# Designing a nanobody against a Methylobacterium transcriptional regulator

The target is a transcriptional regulator from Methylobacterium, possibly a single domain of the protein. Its site is largely helical, with small alanines lying among polar and charged side chains.

Target sequence: MEKELIRAGRALLGWSQEDLAQHSGVSRQIIARFENGSRQPHSANLQQLVSALRAAGVTEVRRKDGSAGVIASAEALQAARNAGGGSA

Starting nanobody: QVQLQESGGGLVQAGGSLRLSCAKSGRDSRTNSMGWFRQAPGKEREFVAAIMWRSGRTNYADSVKGRFTILRDKGMNTAYLQMNSLEPEDTAVYYCAALGYRSSSRKIQTFWGQGTQVTVSS

Residues are numbered sequentially along each chain, without an antibody numbering scheme. All structures and binding outcomes here are computed, and none has been tested experimentally.

At the start, the binder's framework residues F37 and F47 lie against the target helix bearing S51 and A55. The binder's CDR1 and CDR2 loops meet target E75, while CDR3 reaches target D19, H23 and N82. Each step mutates the working design, the best one so far.

## The loops facing target E75 and N82

Step 1. It seems that S55N and Y101I, placed together in the working design, are highly unfavorable to predicted binding. Binder S55 hydrogen-bonds to target E75 through both backbone and side chain, and binder Y101 hydrogen-bonds to target N82. Asparagine changes the reach of the first side chain, and isoleucine removes the hydroxyl of the second. The variant has no reliable bound arrangement, and either mutation could be responsible.

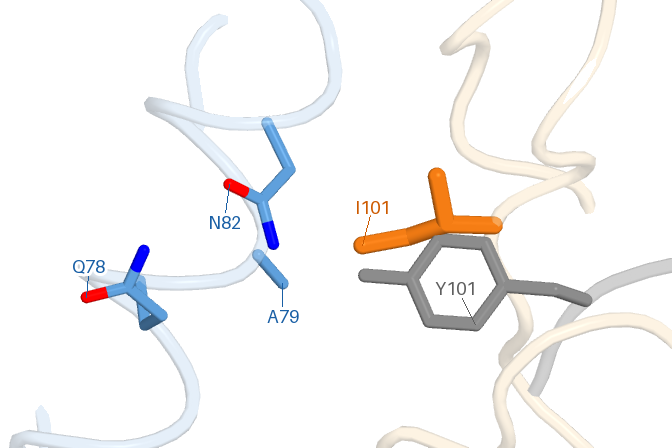
Y101I near target Q78, A79 and N82, with the old side chain gray, the new one orange and target residues blue. In every panel, a dashed line is a polar contact in that particular model; only those that persist from model to model count as bonds in the text.

Step 2. Introduced into the working design, L99I and R106L produce a large loss in predicted binding. Binder L99 rests on target A55 and A56, a nonpolar patch suited to leucine, while binder R106 hydrogen-bonds to the backbone of target N82. The pair reshapes one contact and removes the other's hydrogen-bond donor, and the complex can no longer be modelled with confidence.

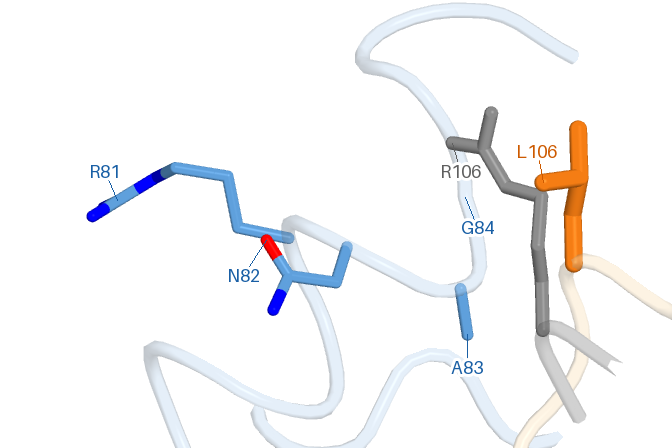
R106L beside target R81, N82, A83 and G84.

Step 3. R54K with S55K makes predicted binding much weaker. Both original binder residues hydrogen-bond to target E75 through their backbones, and the arginine also lies against it. Lysines might seem good partners for a glutamate, yet no dependable pose emerges. Local fit may matter more here than added positive charge.

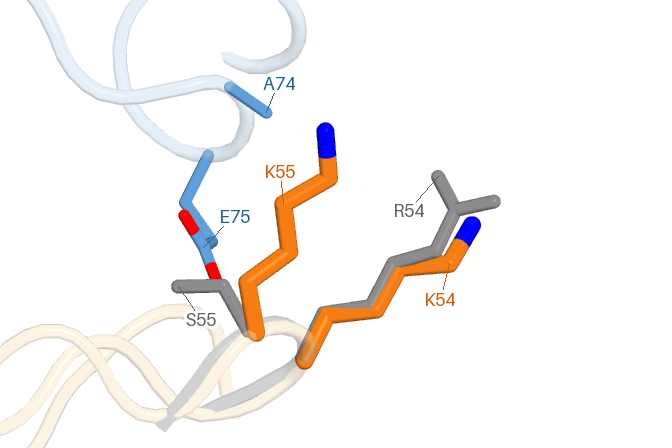
S55K and R54K, overlaid on the earlier design's pose, near target A74 and E75.

Step 4. R30E and R54Y together appear very unfavorable to binding in the model. Binder R30 only grazes target N82, whereas binder R54 is closely engaged with target E75. Losing two positive charges and gaining a negative one may suit this acidic neighbor poorly, but the variant's placement is too uncertain to tell.

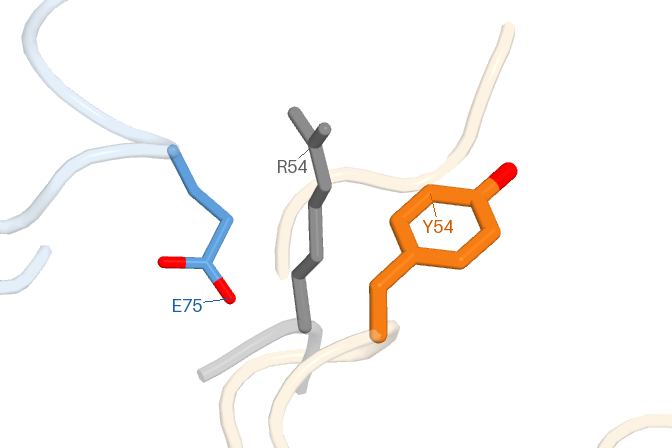
R54Y next to target E75.

Step 5. W53A and R106Q produce a steep drop in computed binding. Binder W53 makes only marginal contact with target E75, though its bulk could support CDR2. Glutamine is shorter than binder R106 and may miss the backbone of target N82. Without a credible pose, neither explanation can be checked.

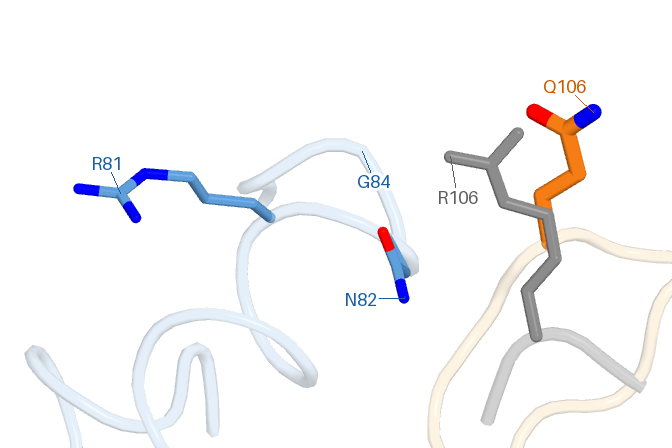
R106Q near target R81, N82 and G84.

## CDR2 and its CDR1 neighbor

Step 6. R57S makes predicted binding stronger. Neither arginine nor serine at this binder position touches the target consistently, so direct contacts do not explain the gain. An effect on the shape of CDR2 is possible. R57S is carried into the working design.

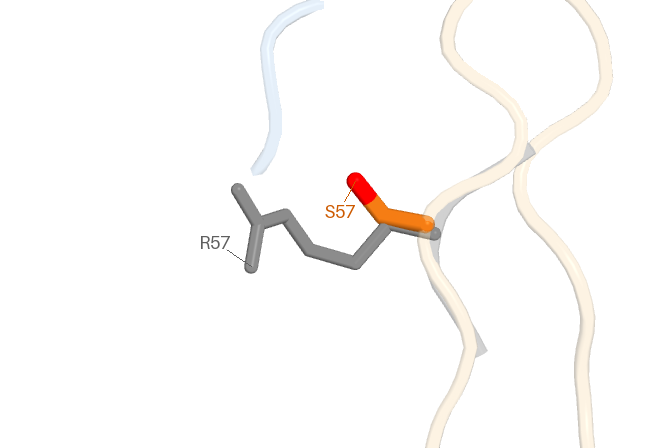
R57S, with no target residue close enough to be drawn.

Step 7. It seems that N32L is strongly unfavorable to predicted binding. Binder N32 lies against target E75 and hydrogen-bonds to its backbone. Leucine touches target E75 and A79 but cannot form that bond. Binder R54 also loses its backbone bond to target E75, and binder I108 leaves target W15, suggesting that leucine shifts the wider interface.

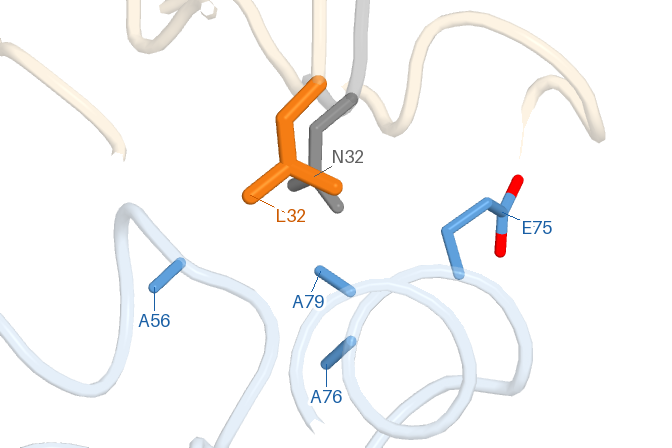
N32L among target A56, E75, A76 and A79.

Step 8. R54H and N59S produce a large loss in modelled binding. Binder N59 hydrogen-bonds to both the backbone and side chain of the target's R54 and rests on target T59, a span that serine may be too short to cover. Histidine meanwhile replaces the binder's own R54 beside target E75. The resulting pose is unreliable, and the two effects cannot be separated.

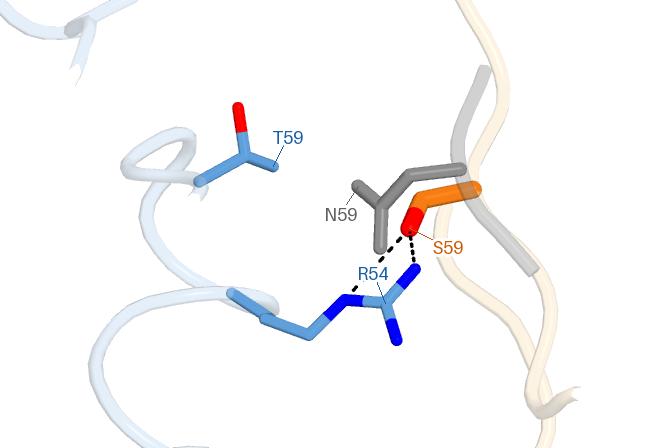
N59S near target R54 and T59.

Step 9. N32Y makes predicted binding weaker. Tyrosine trades the hydrogen bond to the target's E75 backbone for bonds to the backbones of A56 and A76, and it touches all three residues. Binder I108 moves from target W15 to H23. The ring probably needs some rearrangement to fit, and its new bonds may explain why it costs less than leucine.

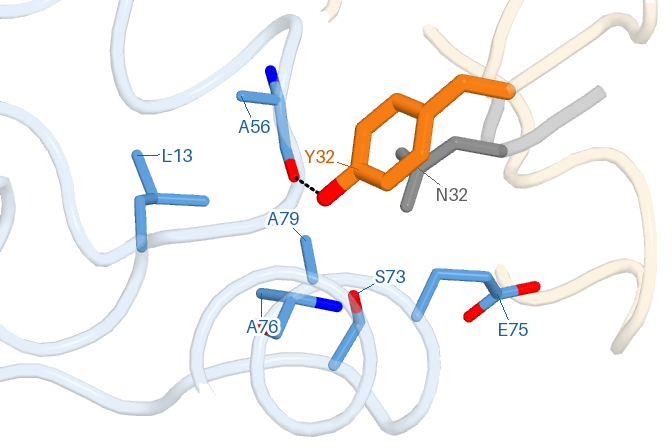
N32Y surrounded by target residues including A56, E75, A76 and A79.

## CDR3 and the adjoining loops

Step 10. R106L on its own appears unfavorable to predicted binding. In the working design, binder R106 now lies against target G85 and hydrogen-bonds to its backbone. Leucine instead rests on target N82, with no polar group to offer exposed backbone. This loss is milder than in step 2, hinting that L99I contributed there, although the background differs.

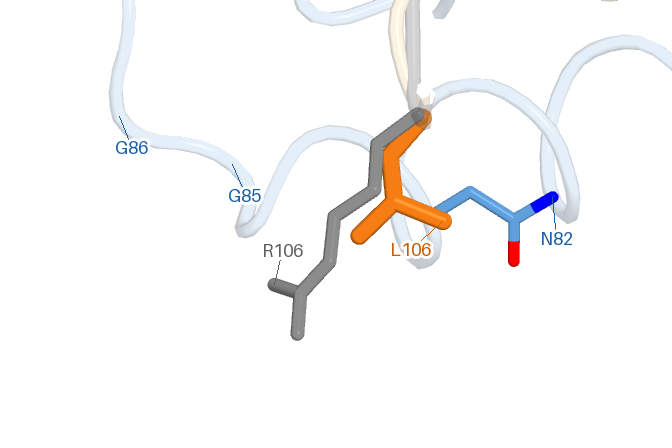
R106L near target N82, G85 and G86.

Step 11. S55A and R106N produce a severe loss in computed binding, with no trustworthy pose. Alanine removes the binder hydroxyl that bonds to target E75. Asparagine is polar but may lack the reach of binder R106 toward target G85. Either change could account for the result.

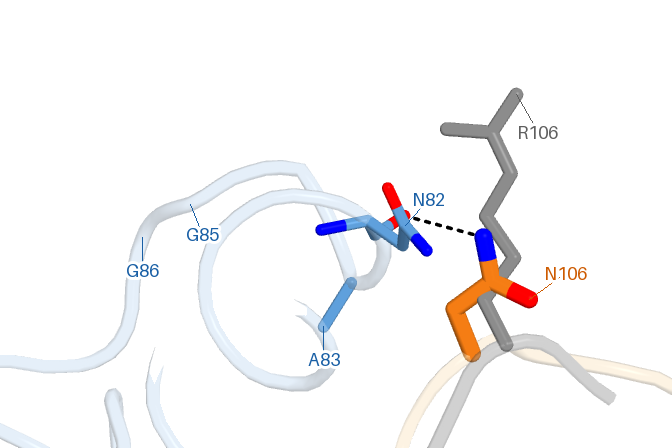
R106N beside target N82, A83, G85 and G86.

Step 12. Y101H makes predicted binding far weaker. The binder's tyrosine hydrogen-bonds to target N82, which the shorter histidine scarcely reaches. Binder F37 also loses contact with target S51, and binder I108 with target W15. The tyrosine may therefore help position the whole nanobody.

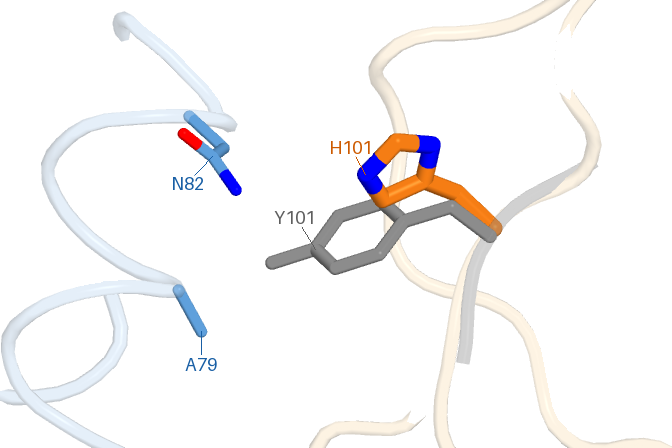
Y101H near target A79 and N82.

Step 13. It seems that Y101I alone is also highly unfavorable to predicted binding. Isoleucine nestles against target A79 and N82, but the hydrogen bond is gone. So are the bond from binder N32 to target E75 and the contacts of binder F37 and L99 with target S51 and A55, respectively. Nonpolar contact apparently cannot replace tyrosine's long, hydroxyl-tipped ring.

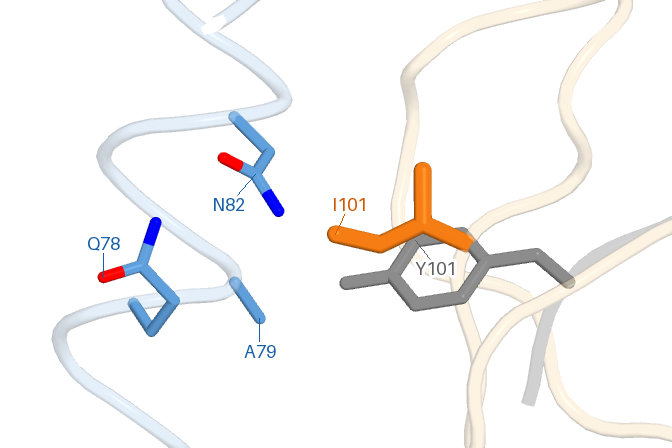
Y101I beside target Q78, A79 and N82.

Step 14. Introduced into the working design, N32V and Q109Y produce a gain in predicted binding. Valine stays against target E75 without the backbone hydrogen bond, so that bond is evidently dispensable in this combination. Binder position 109 only brushes target H23, before and after. Compact valine may fit better than leucine or tyrosine at position 32, but neither mutation can be credited alone. Both are carried forward.

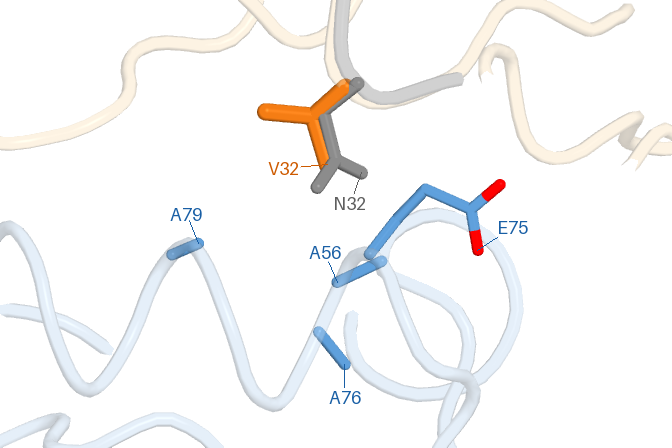
N32V among target A56, E75, A76 and A79.

Step 15. L99V with Y101W makes predicted binding much weaker, leaving no convincing pose. Valine shortens the binder side chain covering target A55 and A56. Tryptophan is bulkier than tyrosine and lacks its hydroxyl for target N82. This fits the earlier losses at binder position 101, though valine may contribute.

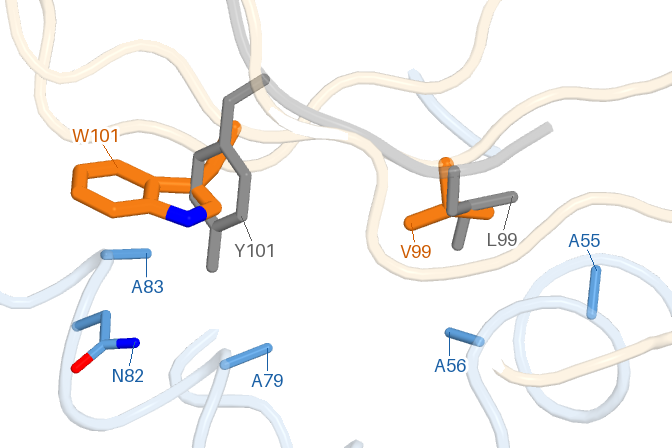
Y101W and L99V near target A55, A56, A79, N82 and A83.

Step 16. G56D and R106K together appear inconsequential for predicted binding. Binder position 56 stays at the fringe of target E75. Binder R106, by now resting on target N82, gives way to a lysine against target A83. Keeping a long, positive side chain may be enough, unless the two mutations offset each other. Neither is kept.

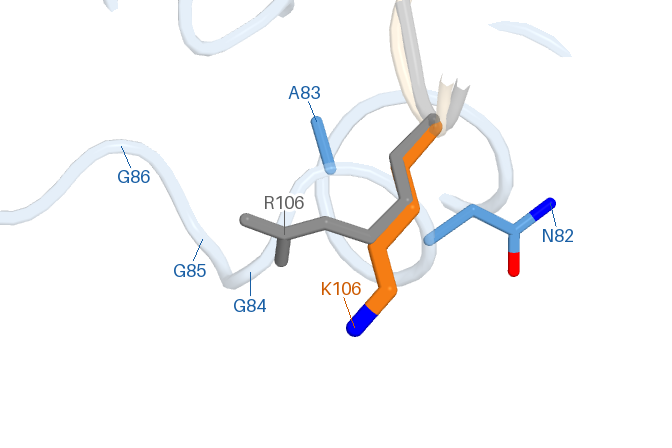
R106K near target N82, A83 and G84 to G86.

## The interface as a whole

The best design comes from step 14 and carries N32V, R57S and Q109Y. Its interface is modelled with confidence, and its predicted binding is far better than that of the starting nanobody.

Final sequence: QVQLQESGGGLVQAGGSLRLSCAKSGRDSRTVSMGWFRQAPGKEREFVAAIMWRSGSTNYADSVKGRFTILRDKGMNTAYLQMNSLEPEDTAVYYCAALGYRSSSRKIYTFWGQGTQVTVSS

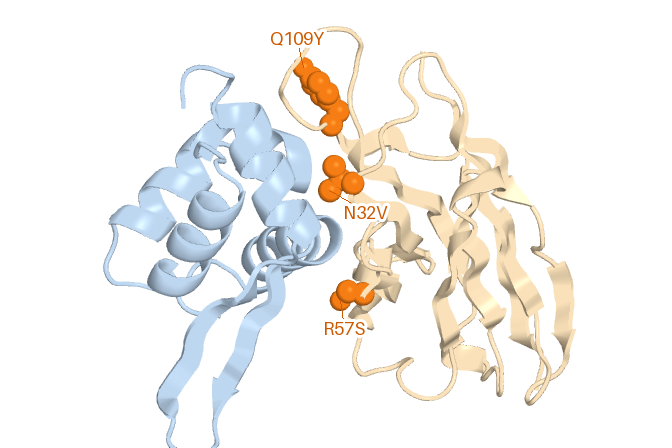
The final complex, with the target pale blue, the binder pale orange and side chains that differ from the start as orange spheres.

The predictions favor a nonpolar center, with binder F37, F47, M52 and L99 covering the target surface around A55 and A56. Polar contacts surround it. Binder R54 and S55 hold target E75, binder N59 and Y60 bond to target R54, and binder S33 bonds to the backbone of target A55. Binder K107 forms a salt bridge with target D19, while binder I108 and T110 bond to target H23, with I108 also resting on target W15 and A79. These positions were either left unchanged or mutated only in pairs, so their individual importance remains uncertain.

The clearest preference is for tyrosine at binder position 101, hydrogen-bonded to target N82. The predictions also favor a long, positive side chain at 106, serine over arginine at 57, and compact valine at 32 together with tyrosine at 109. They argue against leucine or tyrosine at 32, histidine or isoleucine at 101, and leucine at 106, and they suggest caution in altering the CDR2 residues around target E75.